Substitutions in a nanobody against an HxlR-type helix-turn-helix protein

The target is an HTH hxlR-type domain-containing protein from Bacteroidota: MLSIKDALEAVEGRWKLLILYSLCSGPKRFSEIGREVAGITDKTLAKELKALQANKLIKRDVYDTSPPTVEYTITKHGRSLNKVLYELWNWGLAHRKEVIGK

The starting nanobody, numbered sequentially along its chain: QVQLVETGGGLVQAGGSLRLSCAASGRSISGYSVAWFRQAPGTEREFVALITKNGRTHYADSVKGRFVISRDNDKNMAYLQMNSLKSEDTAIYYCGALFDFLIPLPVEADDINYWGQGTQVTVSS

Co-folded model of the target and the binder:
Amino acid sequence: MLSIKDALEAVEGRWKLLILYSLCSGPKRFSEIGREVAGITDKTLAKELKALQANKLIKRDVYDTSPPTVEYTITKHGRSLNKVLYELWNWGLAHRKEVIGK
Amino acid sequence: QVQLVETGGGLVQAGGSLRLSCAASGRSISGYSVAWFRQAPGTEREFVALITKNGRTHYADSVKGRFVISRDNDKNMAYLQMNSLKSEDTAIYYCGALFDFLIPLPVEADDINYWGQGTQVTVSS
Repeated sequence: MLSIKDALEAVEGRWKLLILYSLCSGPKRFSEIGREVAGITDKTLAKELKALQANKLIKRDVYDTSPPTVEYTITKHGRSLNKVLYELWNWGLAHRKEVIGK
Repeated sequence: QVQLVETGGGLVQAGGSLRLSCAASGRSISGYSVAWFRQAPGTEREFVALITKNGRTHYADSVKGRFVISRDNDKNMAYLQMNSLKSEDTAIYYCGALFDFLIPLPVEADDINYWGQGTQVTVSS
């Protein structure tokens, strides 16, 4: 039960999966993620990125440029969620048929 | 589930062409990326090409410019057009489908949710 709770907390809410999805096409800067995740505020994005980083789903790199460049990258651990989401998606399809009949 | 069946393999002379087909059944492939892998004797399955659900393509360096992956969601099919074939392209070719959300790039064999049974391609010199 504790392991399921940890998994749910790692991806819960409106934003974490959308942020991970944005990063799947490659490393991005804070403002690029903000533009791709419609409706997220900068405050919420900063909070969500810290949570994702704490769970090792993304990494944050600072490059020695002028001005310094900060990039966020989805990790291999973050990408491993694809198999979990696949199973949830399948269960969701069956669940929808059970509840709605479609 | 998704069942995948490859067709179109065979014997071909070097410099020739083949078109592989991957027929899906059980569920539409529209929600999946489709990949081709190949395996020569004594090797691991190696990535060849990927087409995402929205049509973006990726190729292994060894096949760029010679192979073209495509898909037809209405027919529940994916294809691999192989041109300018070389002896080193000889292998069993497998199509695979993977859930198209957090696509790993590069795609590894362990990322594939469903595999076909494979079709042999033999390129003679």

The site was mostly helical. On the target, L17, L20, Y21, C24, L81 and L85 formed a largely hydrophobic patch, with aromatic Y86 and W89, polar N82 and basic K76, R79 and K83 nearby. The binder covered the patch with F101 and L102 of CDR3 and met the aromatics with F99, helped by R27 and Y32 of CDR1. Nothing here was measured; every structure and outcome is a prediction.

Trial 1 introduced D110A/N113Y in CDR3, and predicted affinity fell. The binder's D110 had formed a backbone hydrogen bond with the target's K83, whereas alanine made no lasting contact. Y113 kept the asparagine's contact with the target's Y86, leaned against K83 and hydrogen-bonded to the backbone of N82 and K83. These gains may not have offset removing an acid near basic residues.

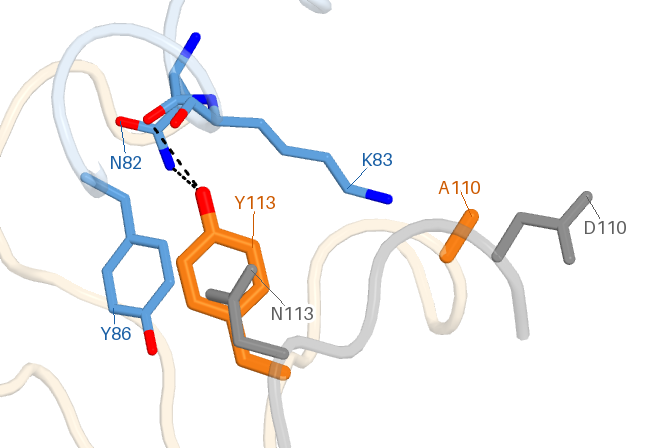
N113Y/D110A near the target's N82, K83 and Y86, with old side chains gray, new ones orange and target residues blue. Throughout, dashed lines are the polar contacts of just the one model drawn; the text follows the consensus of the predictions, so the two can differ.

In trial 2, P104A/D111E was predicted to make the binder bind much more strongly. Both original residues had only grazed the target. A104 now rested against the target's R79, and the longer E111 formed a salt bridge with it. The binder's P106 also gained a backbone hydrogen bond to R79, and D110 a salt bridge to the target's K76. Extra reach and a less constrained loop may both have helped. This became the best design so far.

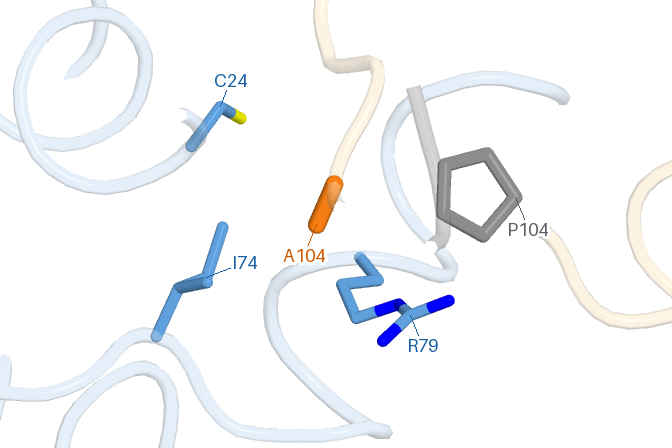
P104A with the target's C24, I74 and R79.

In trial 3, I112L/N113E rendered the binder far less potent in the prediction. L112 lost the isoleucine's faint contact with the target's K83, while E113 stayed against Y86. Elsewhere, the binder's P106 lost its bond to R79, and L102 its packing against the target's N82, to which F101 gained a backbone hydrogen bond. The cost may have come from a shifted loop.

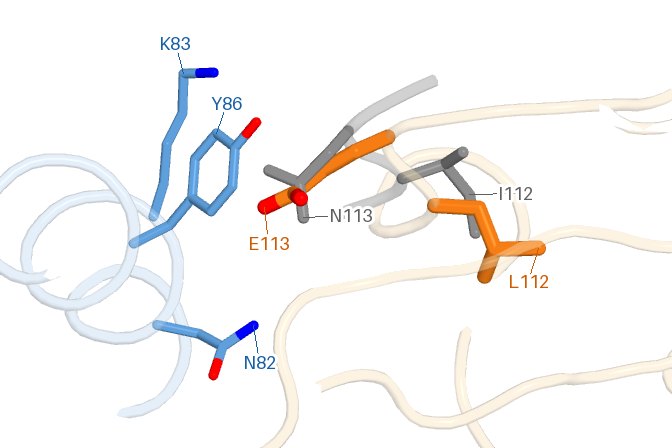
N113E/I112L beside the target's N82, K83 and Y86.

For F101H/L102E in trial 4, the computed verdict was much worse binding, with no reliable placement on the target. The binder's F101 had lain against Y21 and L85, and L102 among L20, Y21, C24, L81, N82 and L85. A polar ring and a carboxylate would probably be costly to bury in that patch.

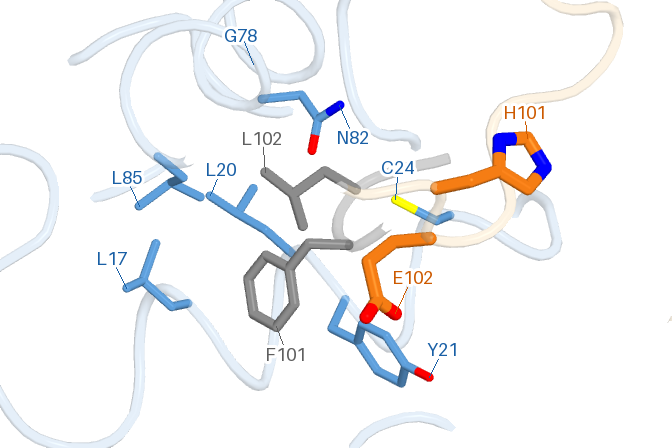
L102E/F101H laid onto the earlier design's pose, with the target's L17, L20, Y21, C24, G78, N82 and L85.

Trial 5, F99Y/V107I, was expected to bind far more loosely. Y99 kept the backbone hydrogen bond to the target's N82 and the contact with Y86, but lost L85 and W89. The binder's F101 moved from Y21 toward Y86 and W89, and CDR1 lost contacts. I107 gave up the valine's slight touch on the target's R79. The tyrosine hydroxyl may have suited this nonpolar spot poorly, though it was not tested alone.

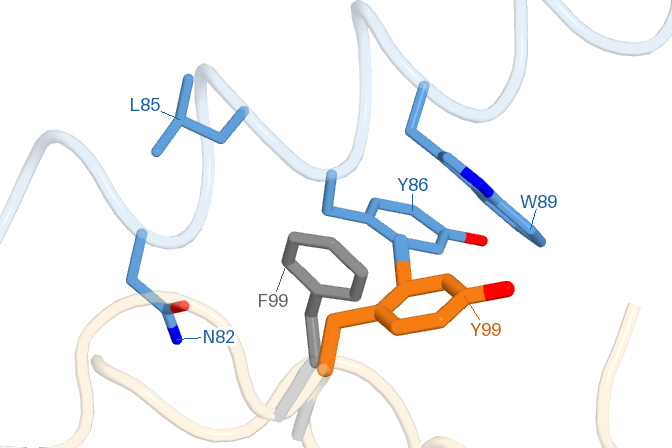
F99Y with the target's N82, L85, Y86 and W89.

With F99W/I103V introduced in trial 6, modelled affinity rose. W99 kept the phenylalanine's backbone bond to the target's N82 and its packing with L85, Y86 and W89, plausibly covering them more fully. Position 103 remained marginal, brushing the target's C24 but no longer N82. The binder's R27 gained a hydrogen bond to Y86, while L102 lost contact with L85. Both substitutions joined P104A/D111E in the best design so far.

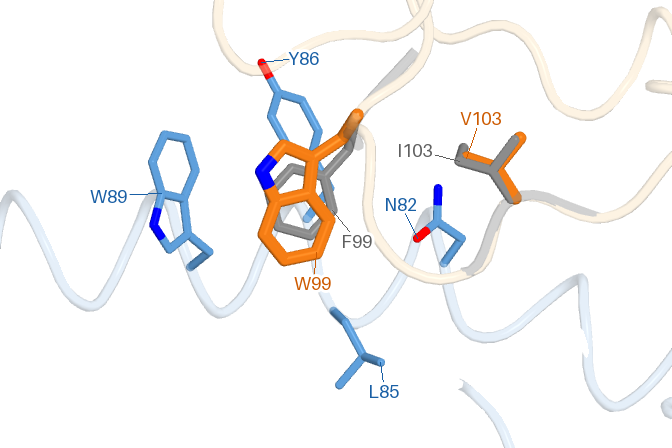
F99W/I103V with the target's N82, L85, Y86 and W89.

In trial 7, W99P/V107P was predicted to weaken binding greatly. P99 still met the target's N82 and Y86 but not L85 or W89, and P107 lost the light contact with R79. The binder's F101 again left Y21 for the aromatics, while A104 lost C24 and P106 its bond to R79. Losing the large ring and stiffening the loop could each have contributed.

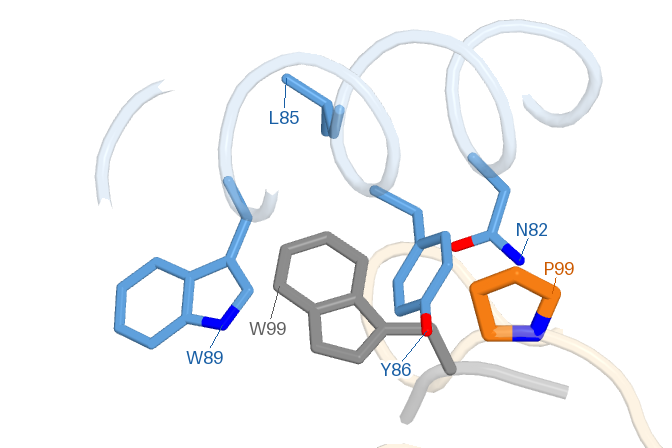
W99P with the target's N82, L85, Y86 and W89.

In trial 8, Y32L/L102Q left the binder far less potent by prediction, and no dependable complex emerged. The binder's Y32 had both packed and hydrogen-bonded with the target's Y86, and leucine has no hydroxyl for that bond. Glutamine at 102 would bring a polar amide into the hydrophobic patch. Either could have been responsible.

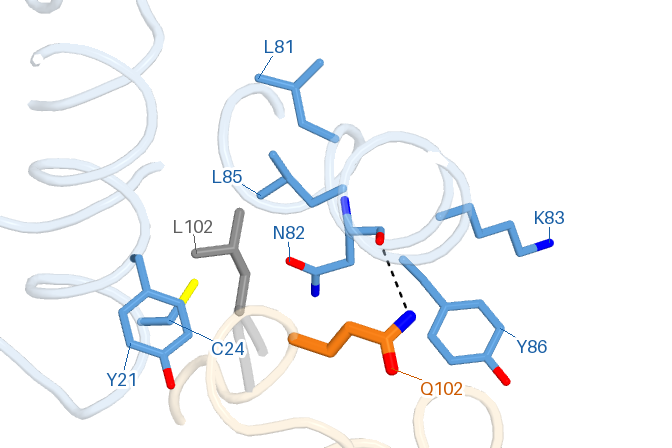
L102Q with the target's Y21, C24, L81, N82, K83, L85 and Y86.

The predicted verdict on W99I/D110N in trial 9 was a large loss of binding. I99 retained the target's N82, Y86 and W89 but not L85, and the binder's R27 and Y32 lost their hydrogen bonds to Y86. Neutral N110 gave up the salt bridge to the target's K76 and merely skimmed K83. Both the hydrophobic and the charged contacts had thinned.

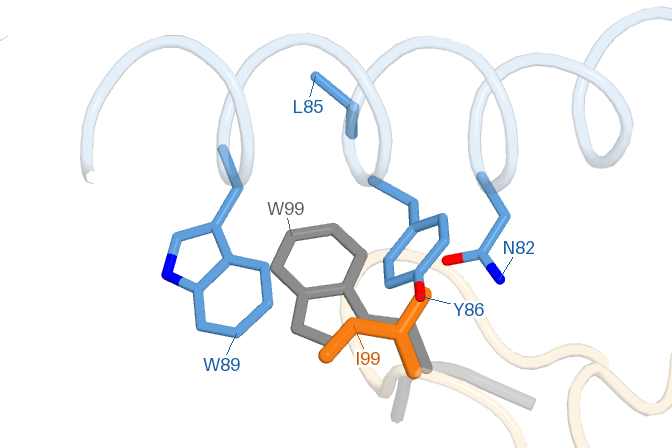
W99I with the target's N82, L85, Y86 and W89.

Trial 10, E108K/I112D, was modelled as binding far more loosely, without a credible bound position. The binder's E108 had formed a salt bridge with the target's K76, so lysine would probably be repelled there. I112 had hardly reached the target's K83, and any effect of aspartate may have come through the loop's shape.

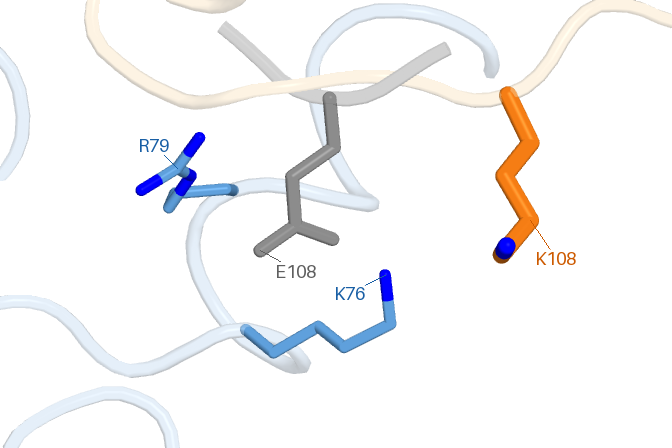
E108K laid onto the earlier design's pose, with the target's K76 and R79.

With L102G/E108Q introduced in trial 11, predicted affinity fell sharply, and the binder could not be placed with confidence. Glycine removed the side chain that had filled the space among the target's L20, Y21, C24 and L81, and glutamine removed a charge paired with K76. An empty patch and a more flexible backbone are plausible causes, alongside the lost charge.

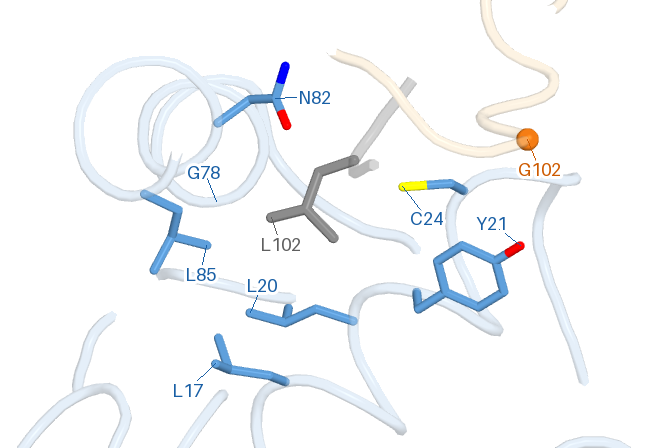
L102G laid onto the earlier design's pose, with the target's L17, L20, Y21, C24, G78, N82 and L85.

In trial 12, P106N/E108D was expected to bind about as strongly as the best design so far, and was not carried forward. N106 kept the proline's hydrogen bond to the target's R79, consistent with a bond made through the backbone. D108 kept the salt bridge to K76 and added one to R79, while the binder's A104 lost contact with C24. The shorter acid appeared adequate here.

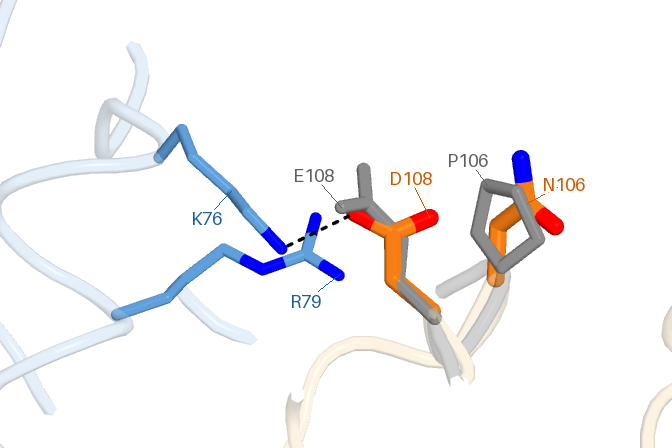
E108D/P106N with the target's K76 and R79.

In trial 13, W99M/A104L made the binder much less potent in the model, which found no trustworthy arrangement. Flexible methionine lacks the broad face that tryptophan had presented to the target's L85, Y86 and W89. Leucine may also have been too bulky where the binder's A104 had fitted against C24 and R79.

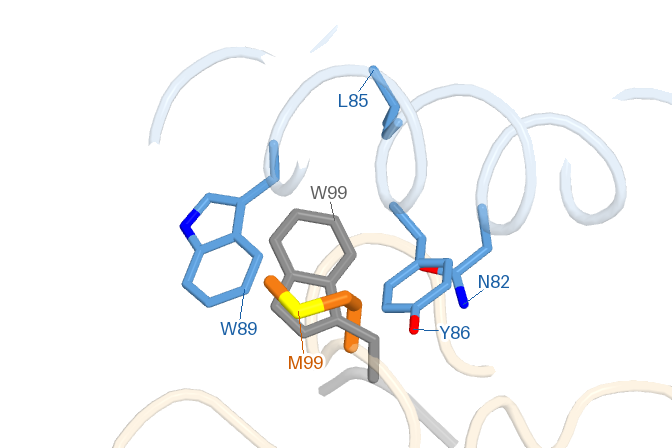
W99M with the target's N82, L85, Y86 and W89.

For L102V/E111L in trial 14, the computed verdict was much weaker binding, with the docking left uncertain. Valine is hydrophobic, but shorter than leucine and branched nearer the backbone, so it may not have reached into the target's patch. L111 also removed the acid that had paired with the target's R79.

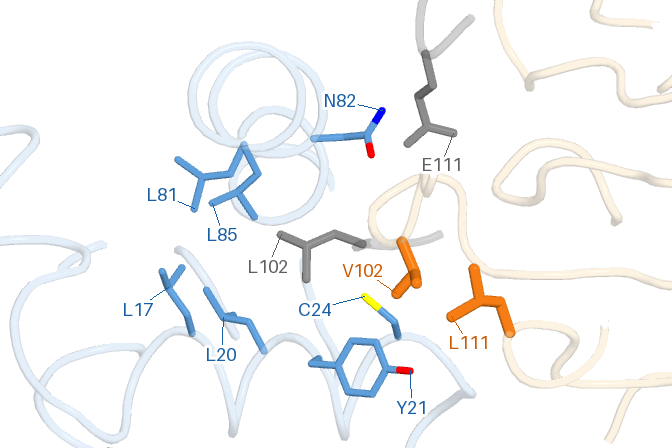
L102V/E111L with the target's L17, L20, Y21, C24, L81, N82 and L85.

Trial 15, V103F/I112V, was predicted to bind far less tightly. As before, position 103 only brushed the target's C24, and position 112 its K83. The binder's R27 lost its hydrogen bond to Y86, and L102 regained L85. These small changes do not explain so large a drop.

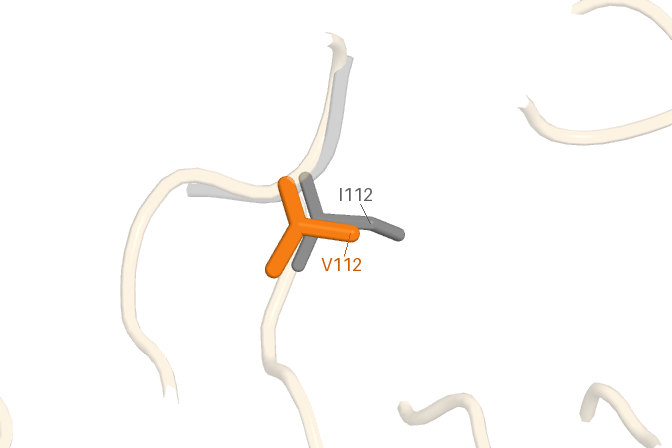
I112V, with no target residue close enough to be drawn.

With V103I/E111S introduced in trial 16, expected affinity dropped steeply. I103 lightly touched the target's C24 and R79, while S111 lost the salt bridge to R79 and made no lasting contact. The binder's W99 and F101 gained contacts with N82, and F101 with L17, but L102 lost Y21, A104 lost C24 and R27 lost its bond to Y86. The missing acid was a likely contributor.

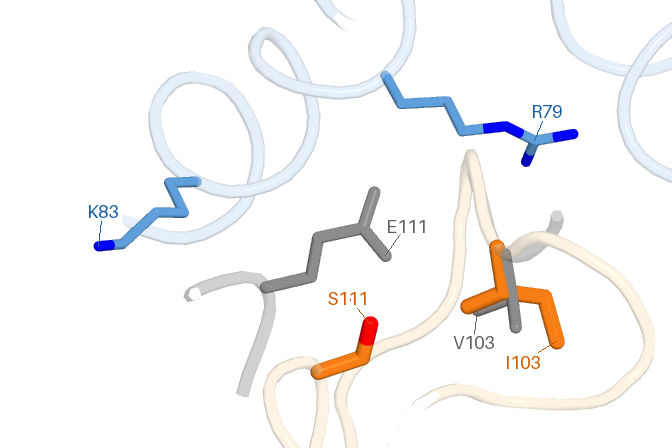
V103I/E111S with the target's R79 and K83.

In trial 17, V103I/D110E was predicted to make the binder bind less strongly. E110 kept the backbone hydrogen bond to the target's K83 but lost the salt bridge to K76, suggesting that length mattered as well as charge. I103 stayed peripheral, and the binder's A104 traded contact with C24 for a backbone bond to R79. The drop was smaller than when V103I came with E111S, which supports a role for E111.

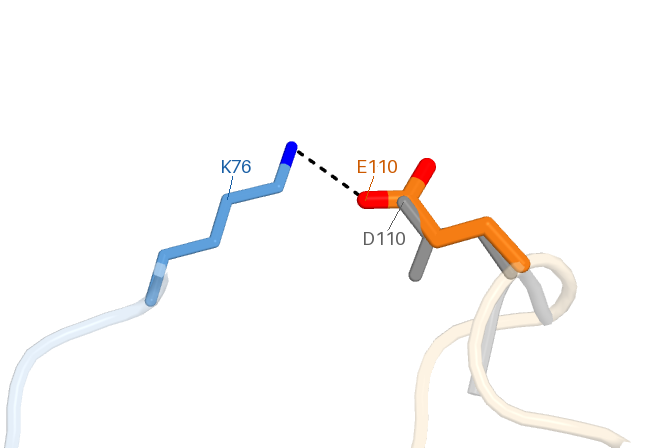
D110E with the target's K76.

In trial 18, W99N/E111D rendered the binder far less potent as computed, with no convincing bound geometry. Small, polar asparagine was probably a poor replacement for tryptophan against the target's L85, Y86 and W89. Position 111 returned to the aspartate that had made no salt bridge with the target's R79 in the starting design.

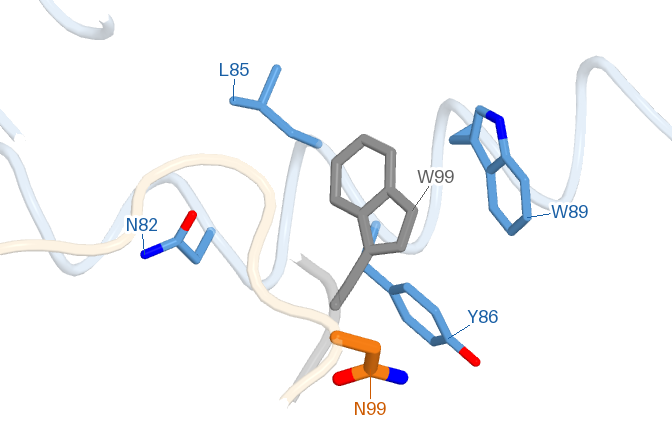
W99N with the target's N82, L85, Y86 and W89.

The modelled verdict on F101T/E108Y in trial 19 was worsened binding. T101 only skimmed the target's Y21, N82 and L85, where phenylalanine had packed against Y21 and L85. Y108 lay along the target's K76 and R79 but could form no salt bridge. The binder's W99 lost L85, while L102 gained it and A104 gained a backbone bond to R79. The new contacts apparently did not make up for the lost ring and charge.

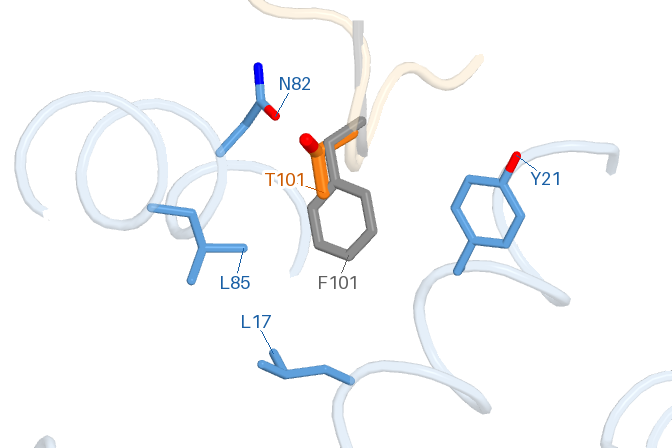
F101T with the target's L17, Y21, N82 and L85.

The best design overall came from trial 6 and carried F99W/I103V/P104A/D111E. It was predicted to bind far better than the start, with a confidently modelled interface: QVQLVETGGGLVQAGGSLRLSCAASGRSISGYSVAWFRQAPGTEREFVALITKNGRTHYADSVKGRFVISRDNDKNMAYLQMNSLKSEDTAIYYCGALWDFLVALPVEADEINYWGQGTQVTVSS

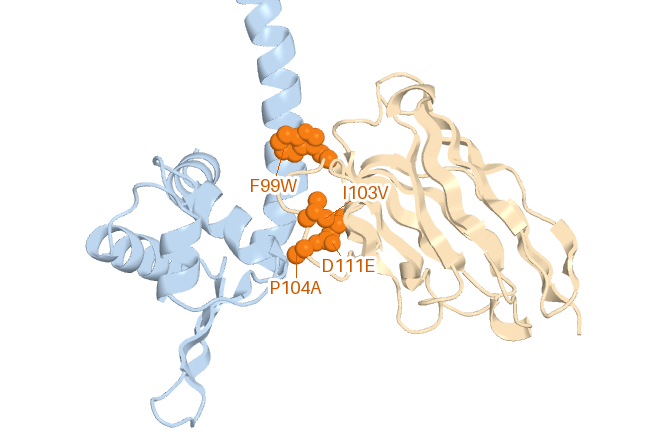
The whole final complex, with the target pale blue, the binder pale orange and the side chains that differ from the start as orange spheres.

Since substitutions came in pairs, the preferences at single positions are inferences. The predictions favor a hydrophobic CDR3 core, with tryptophan, or else phenylalanine, at 99 against the target's L85, Y86 and W89, phenylalanine at 101 against Y21 and L85, and leucine at 102 among L20, Y21, C24 and L81. Backbone hydrogen bonds from 99 and 102 to the target's N82 accompanied this packing, and the binder's R27, Y32, N113 and Y114 surrounded Y86.

Facing the target's basic residues, the predictions favor acids: glutamate or aspartate at 108 and aspartate at 110 for K76, and glutamate at 111 for R79. They also favor small side chains at 103 and 104, while 106 tolerated asparagine. They argue against smaller or more polar residues at 99, 101 and 102, and against removing or reversing the acidic charges. Even the binder's V107 and I112, which hardly met the target, appear best left alone, since every variant that changed either had much weaker predicted binding.